Side-chain replacements in a minibinder against a Slackia cytoplasmic protein

The site on this target, a cytoplasmic protein from Slackia, mixes acidic side chains with aromatic and aliphatic ones, many of them on loops. A binder has to cover the nonpolar groups while leaving the neighbouring charges and backbone groups with a partner or with access to water.

Target sequence: MFSRFLESEHQARKDAVDQMVLDTHSRCIRNREALQHVDRCGCFYCLAIFDPQEIEEWIEDEGGDTALCPRCEIDSVLPESDEYPLTKDFLRRMYDHWF

Starting sequence of the 94-residue minibinder: QAKSLEKLANFIAVVRERMAELEASPDRESERNLFRYERLLEAEEVIAEHMGISLDEFRRIQALSKDEIEAELAKREYSAAEALKEAREFMRPV

Computed backbone of the complex, before any changes:
Amino acid sequence: MFSRFLESEHQARKDAVDQMVLDTHSRCIRNREALQHVDRCGCFYCLAIFDPQEIEEWIEDEGGDTALCPRCEIDSVLPESDEYPLTKDFLRRMYDHWF
Amino acid sequence: QAKSLEKLANFIAVVRERMAELEASPDRESERNLFRYERLLEAEEVIAEHMGISLDEFRRIQALSKDEIEAELAKREYSAAEALKEAREFMRPV
């Protein structure tokens, strides 16, 4: 009886995580302003979590600057946010989807 | 140019690590992992072209320690910043 209910709840939670991974991608572009206001950020290519002050190079573009990871040089840096967990597990999910 | 060489050496080391992970993966021949590997290979080829060296010589350099990679990158005349810029295009999240 609860099998269908538990399966439905499991699928809904999976769908929400999948949507969060999709929604979070935009946070790795044009993120210079956001990175100035947080204490932590993470790269979803090399999975490092670090202080935004370590960022030394930016891609300059119309509409804003995008951070390059100081460890791997890839433009996959996410600022800390209440909208997603900044954890190695979440960064790995981002890696698995986008890379 | 010295800072750019350090960054290029960091990038080359990351590419090596990711290629090694894919080569060791039991799913290395899946369509997705073949695509990932091809993008890494293209990034290596672009850097080698900027340096004016063969891919075989690039792979020899890539297998060295990071400090030794940086020293080898410094022996040739080219723009490390442009090499990194062009190679990075193959590594963008899709």

Every structure and binding outcome described here is computed, not measured. Each trial replaces binder residues in the baseline, the best design up to that point.

Trial 1 changes Arg18 to Lys and Met91 to Ala, which probably leaves predicted binding about as tight. Lys18, in the first helix, keeps the packing and backbone hydrogen bond with target Tyr45 and also reaches target Tyr95. Ala91, in the C-terminal loop, still meets target Tyr45 and Ile74, suggesting that a long side chain is dispensable there. Neither replacement is kept.

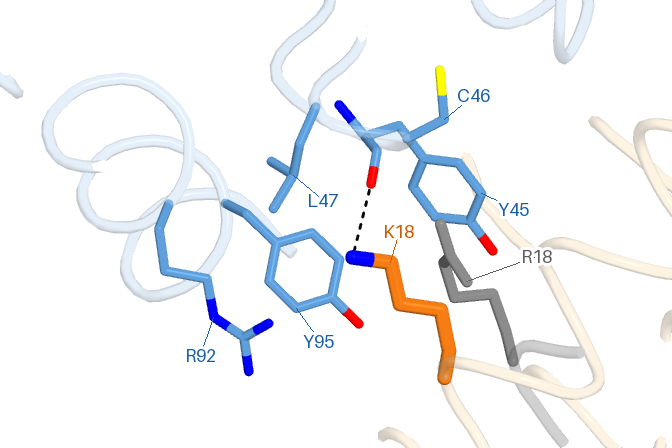
Arg18 to Lys near target Tyr45 and Tyr95, with the old side chain gray, the new one orange and target residues blue. These views use one predicted model apiece and draw its polar contacts as dashes; only those that persist from model to model count as bonds in the text.

Upon changing Glu21 to Arg and Arg88 to Leu in trial 2, the complex is predicted to form less readily. In the baseline, Glu21 grazes target Tyr95, and Arg88, in the fifth helix, rests on target Leu68. The variant cannot be placed reliably, so the cause is unresolved, and it is dropped.

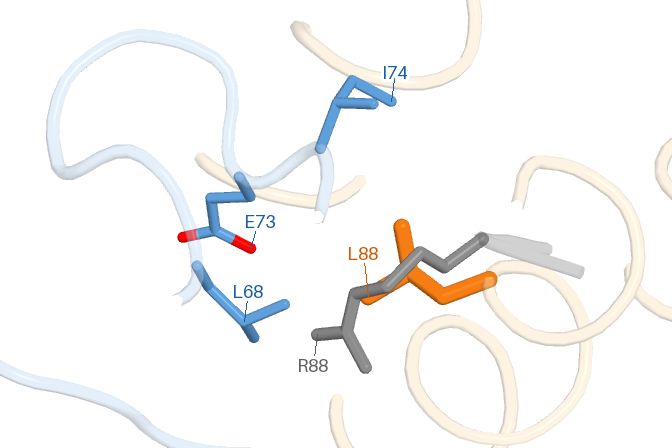
Arg88 to Leu beside target Leu68, Glu73 and Ile74.

With Arg32 to Leu and Arg36 to Gln in trial 3, interaction is expected to be disfavoured. These second-helix arginines donate hydrogen bonds to the target backbone, Arg32 at Asp96 and His97, and Arg36 at Asp96 and Phe99. Leucine has no side-chain donor and glutamine has less reach, which may explain why no dependable pose emerges. The baseline stands.

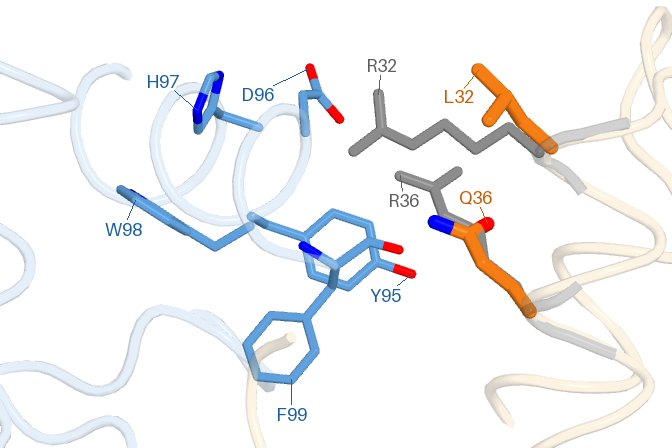
Arg32 to Leu and Arg36 to Gln, overlaid on the earlier pose near target Asp96, His97 and Phe99.

In trial 4, Arg88 to Met with Val94 to Asn produces looser predicted binding than the baseline and is discarded. Arg88 ordinarily touches target Leu68, while the terminal Val94 pairs its backbone with that of target Trp98. Asparagine could in principle keep that bond, and the uncertain pose offers no explanation.

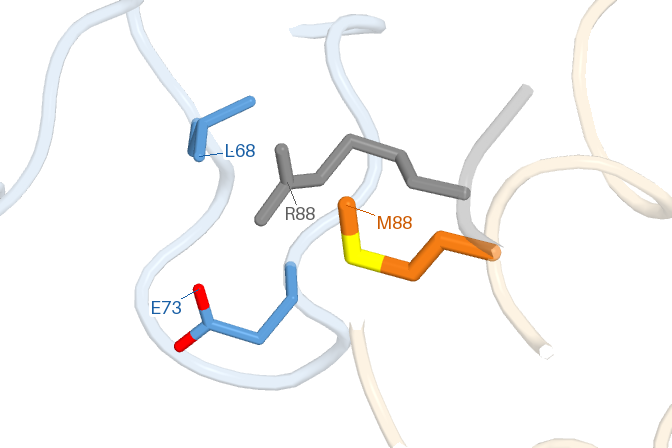
Arg88 to Met beside target Leu68 and Glu73.

Trial 5, Arg18 to Gln and Pro93 to Lys, probably leaves modelled affinity much the same. Gln18 holds the hydrogen bond to target Tyr45 but loses the packing. Lys93 retains proline's contacts with target Phe44 and Phe99, and adds target His25, Cys28 and a salt bridge with Asp75. Packing lost by binder Phe11, Arg36 and Arg88 may offset these gains. The baseline is unchanged.

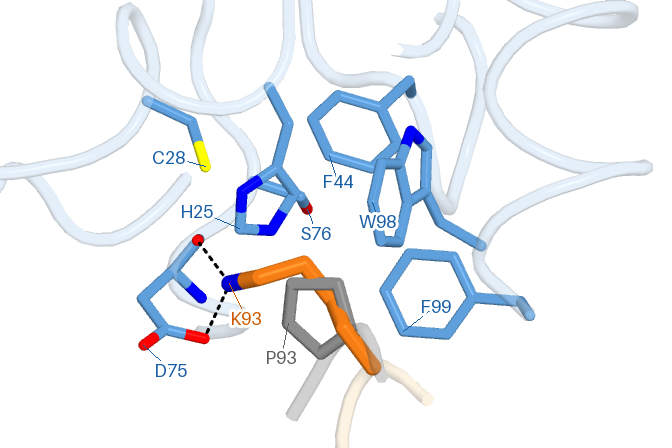
Pro93 to Lys among target His25, Cys28, Phe44, Asp75 and Phe99.

Upon changing Arg88 to Tyr and Arg92 to Lys in trial 6, the modelled complex forms less readily, and the pair is set aside. The original residues contact target Leu68 and Asp75, respectively. Lysine preserves the charge needed for the Asp75 salt bridge, but the variant's placement is too doubtful to show whether it survives.

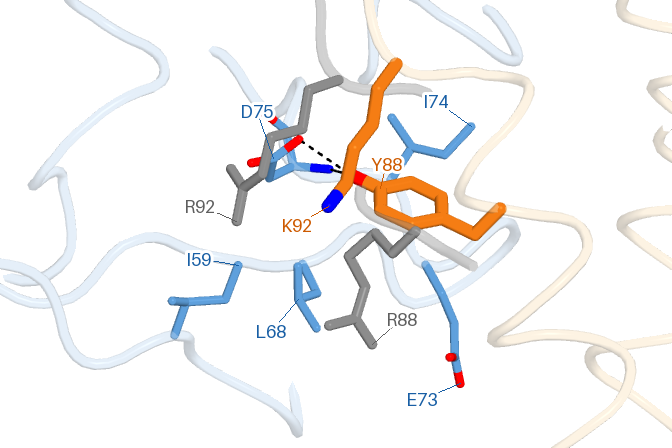
Arg88 to Tyr and Arg92 to Lys near target Leu68 and Asp75.

With Glu21 to Met and Pro93 to Tyr in trial 7, interaction is predicted to be disfavoured. Pro93 lies against target Phe44 and Phe99, whereas Glu21 makes little contact. Tyrosine might crowd that spot or relax the loop, although no reliable structure confirms this. Neither replacement is retained.

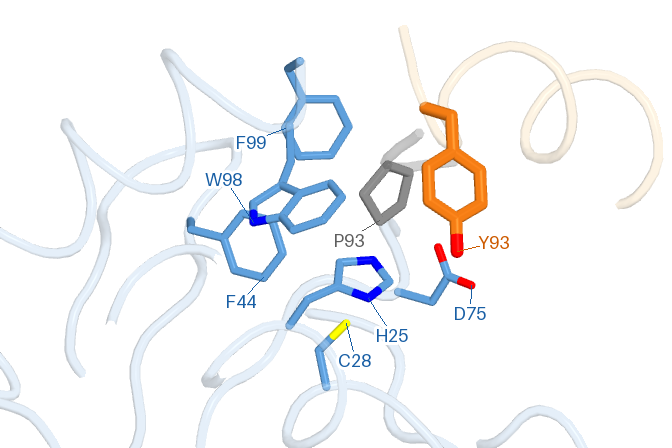
Pro93 to Tyr, overlaid on the earlier pose near target Phe44 and Phe99.

In trial 8, Phe11 to Tyr with Arg88 to Val gives computed binding roughly equivalent to the baseline, which stays. The first-helix ring moves from target Ile74 to Tyr45, while position 88 moves from target Leu68 to Ile74. Valine may thus cover the nonpolar surface that the ring vacates.

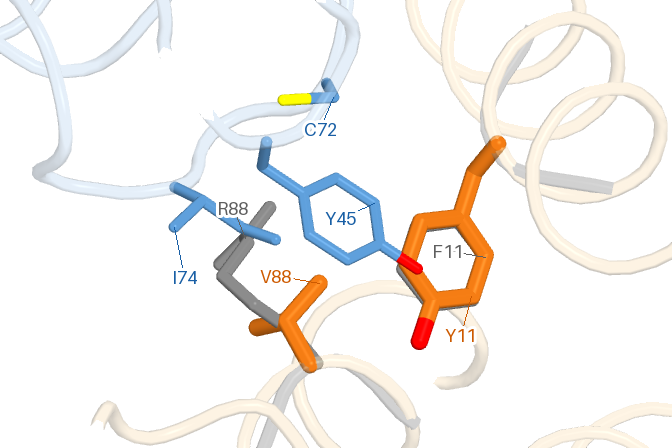
Phe11 to Tyr and Arg88 to Val near target Tyr45, Cys72 and Ile74, with the old binder overlaid on the new pose.

Trial 9, Leu22 to Ile and Glu31 to Asp, probably leaves predicted binding about as tight. Neither position, in the first and second helices respectively, has a lasting target contact before or after. These conservative replacements are not carried forward.

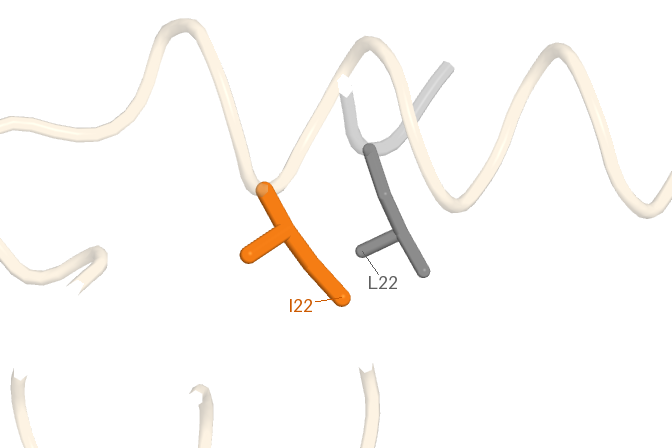
Leu22 to Ile, with no target residue near enough to draw.

Upon changing Leu5 to Asn and Val14 to Thr in trial 10, the complex is predicted to form more readily, and both enter the baseline. Position 5 has no steady contact in either form. Threonine, branched like valine but bearing a hydroxyl, still sits against target Tyr45 and Cys72. Binder Asn10 gains a hydrogen bond to target Glu73, while binder Lys7 loses its salt bridge with target Glu57. The first helix may settle differently, but neither replacement can be credited alone.

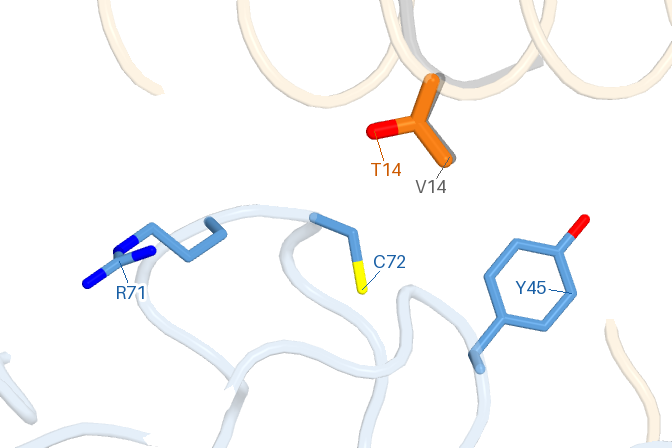
Val14 to Thr beside target Tyr45, Arg71 and Cys72.

With Arg36 to Lys and Arg92 to Leu in trial 11, interaction is expected to be strongly disfavoured. In this baseline, Arg36 lies against target Phe99 and bonds to its backbone, while binder Arg92 only brushes that residue. The variant has no trustworthy pose and is dropped. Charge alone may not substitute for arginine's broad hydrogen-bonding group at position 36, though Leu92 could also be responsible.

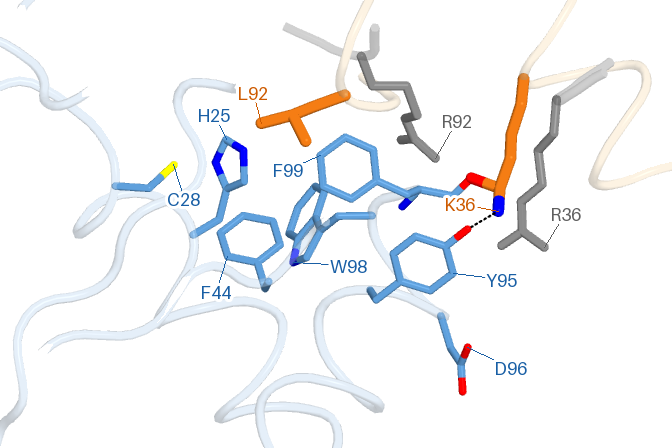
Arg36 to Lys and Arg92 to Leu near target Phe44, Asp96 and Phe99.

In trial 12, Phe11 to Trp with Pro93 to Leu produces looser modelled binding than the baseline and is rejected. Phe11 rests on target Glu73 and Ile74, but tryptophan only skims target Arg71, Cys72 and Ile74, suggesting that the larger ring fits poorly. Position 93 makes marginal contact before and after.

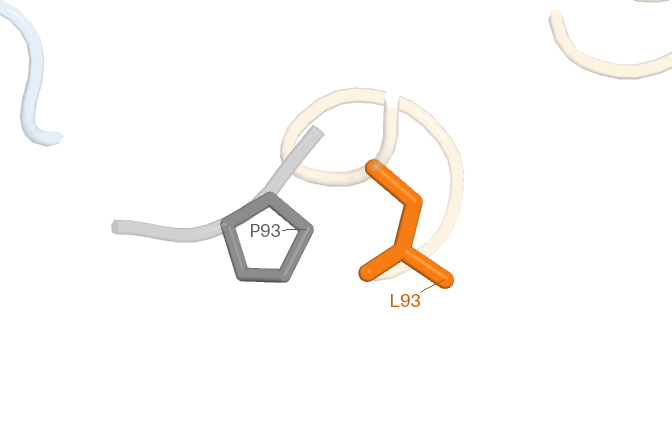
Pro93 to Leu, with the old binder overlaid on the new pose and no target residue near enough to draw.

Trial 13, Ala20 to Arg and Arg32 to Asn, probably tightens predicted binding, and both are kept. Asn32 gives up arginine's hydrogen bond to the backbone of target Asp96, and position 20 has no steady contact either way. Binder Asn10 gains packing against target Glu73, but the contacts do not clearly explain the improvement.

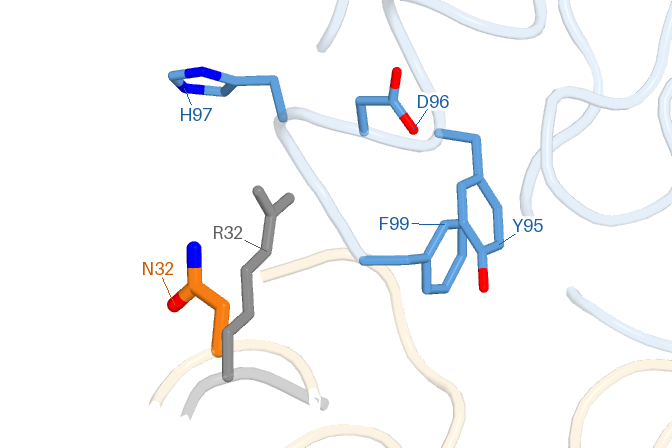
Arg32 to Asn near target Asp96 and His97.

Upon changing Asn10 to Met and Phe11 to Ala in trial 14, the complex is predicted to form far less readily. The pair removes both the amide that bonds to target Glu73 and the ring covering target Glu73 and Ile74. Losing adjacent holds on one loop may explain why the variant finds no convincing position. The baseline stands.

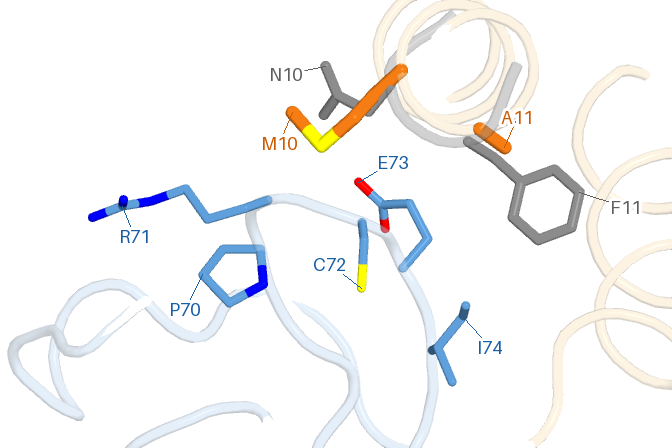
Asn10 to Met and Phe11 to Ala, overlaid on the earlier pose near target Glu73 and Ile74.

With Asn10 to Glu and Leu84 to Gln in trial 15, interaction is expected to be strongly disfavoured. Glu10 loses contact with target Glu73, plausibly through charge repulsion, while Gln84, in the fifth helix, trades leucine's packing on that residue for a hydrogen bond. The pose shifts, and binder Lys7 switches its salt bridge from target Glu56 to Glu57. Neither replacement is kept.

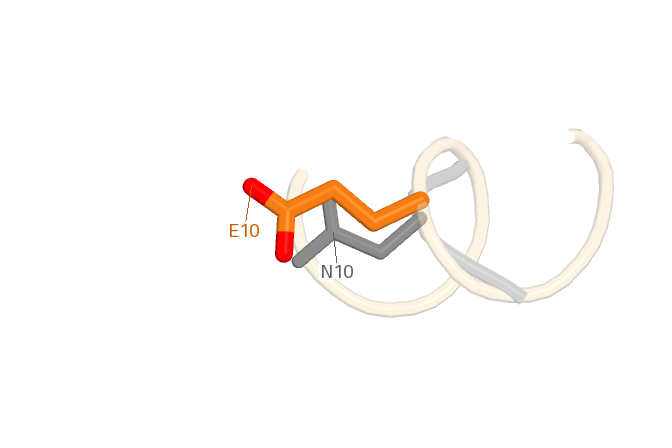
Asn10 to Glu, with the old binder overlaid on the new pose and no target residue within drawing range.

In trial 16, Lys7 to Arg with Leu40 to Val produces tighter predicted binding, and both join the baseline. Lys7 forms salt bridges with target Glu56 and Glu73; Arg7 bridges Glu56 and Glu57 while still lying against Glu73. Its forked guanidinium group may suit the adjacent carboxylates. Val40, in the second helix, loses a faint contact with target Tyr45, which binder Val15 now meets, and binder Asn10 releases target Glu73. Either replacement could contribute.

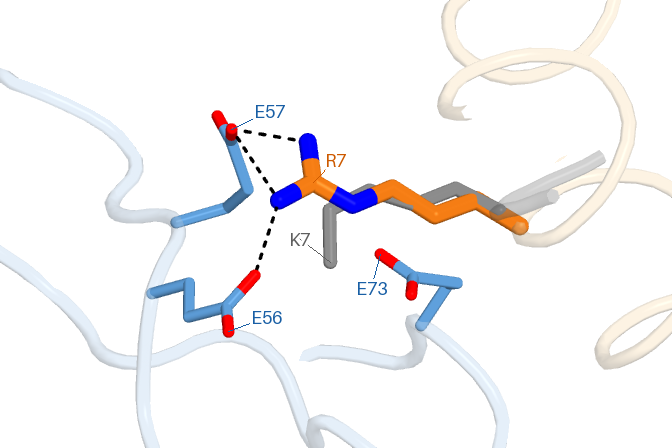
Lys7 to Arg beside target Glu56, Glu57 and Glu73.

Trial 17, Arg88 to Trp and Val94 to Leu, probably leaves modelled binding far weaker and is discarded. Added bulk might disturb the original packing on target Leu68 or the backbone bond to target Trp98, but the new contacts cannot be established.

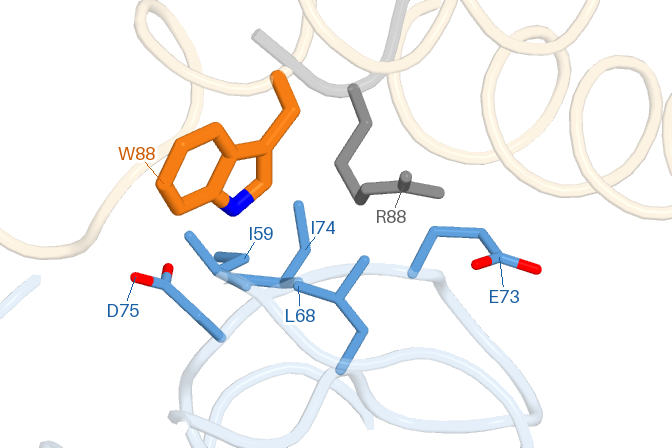
Arg88 to Trp near target Ile59, Leu68 and Ile74.

The best design carries Leu5 to Asn, Lys7 to Arg, Val14 to Thr, Ala20 to Arg, Arg32 to Asn and Leu40 to Val. Its interface is confidently modelled, and its predicted binding is far better than that of the starting design.

Final sequence: QAKSNERLANFIATVRERMRELEASPDRESENNLFRYERVLEAEEVIAEHMGISLDEFRRIQALSKDEIEAELAKREYSAAEALKEAREFMRPV

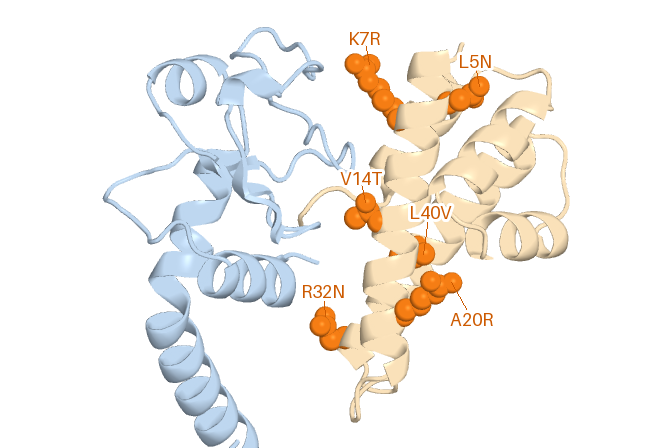
The final complex, with the target pale blue, the binder pale orange and side chains that differ from the start as orange spheres.

For this target, the predictions favour a first helix with positive side chains, Lys3 and Arg7, facing the acidic patch at target Glu56 and Glu57. Further along, they favour a single aromatic ring at binder position 11 and compact branched residues at 14 and 15, together covering target Ile74, Cys72 and Tyr45. Binder position 18 supplies a hydrogen-bond donor to the backbone of target Tyr45, and binder Glu21 pairs with target Arg92. Binder Arg36 holds the target backbone at Asp96 and Phe99, and binder Leu84 and Arg88 rest on target Glu73 and Leu68. In the binder's tail, Arg92 pairs with target Asp75, Pro93 meets target Phe44 and Phe99, and Val94 bonds to the backbone of target Trp98.

The predictions weigh against replacing binder Arg36, Arg92 or Val94, and against Met or Glu at position 10, Ala or Trp at 11, large nonpolar or aromatic residues at 88, and Tyr or Leu at 93. Because every replacement is tested with a partner, each of these single-position preferences remains an inference.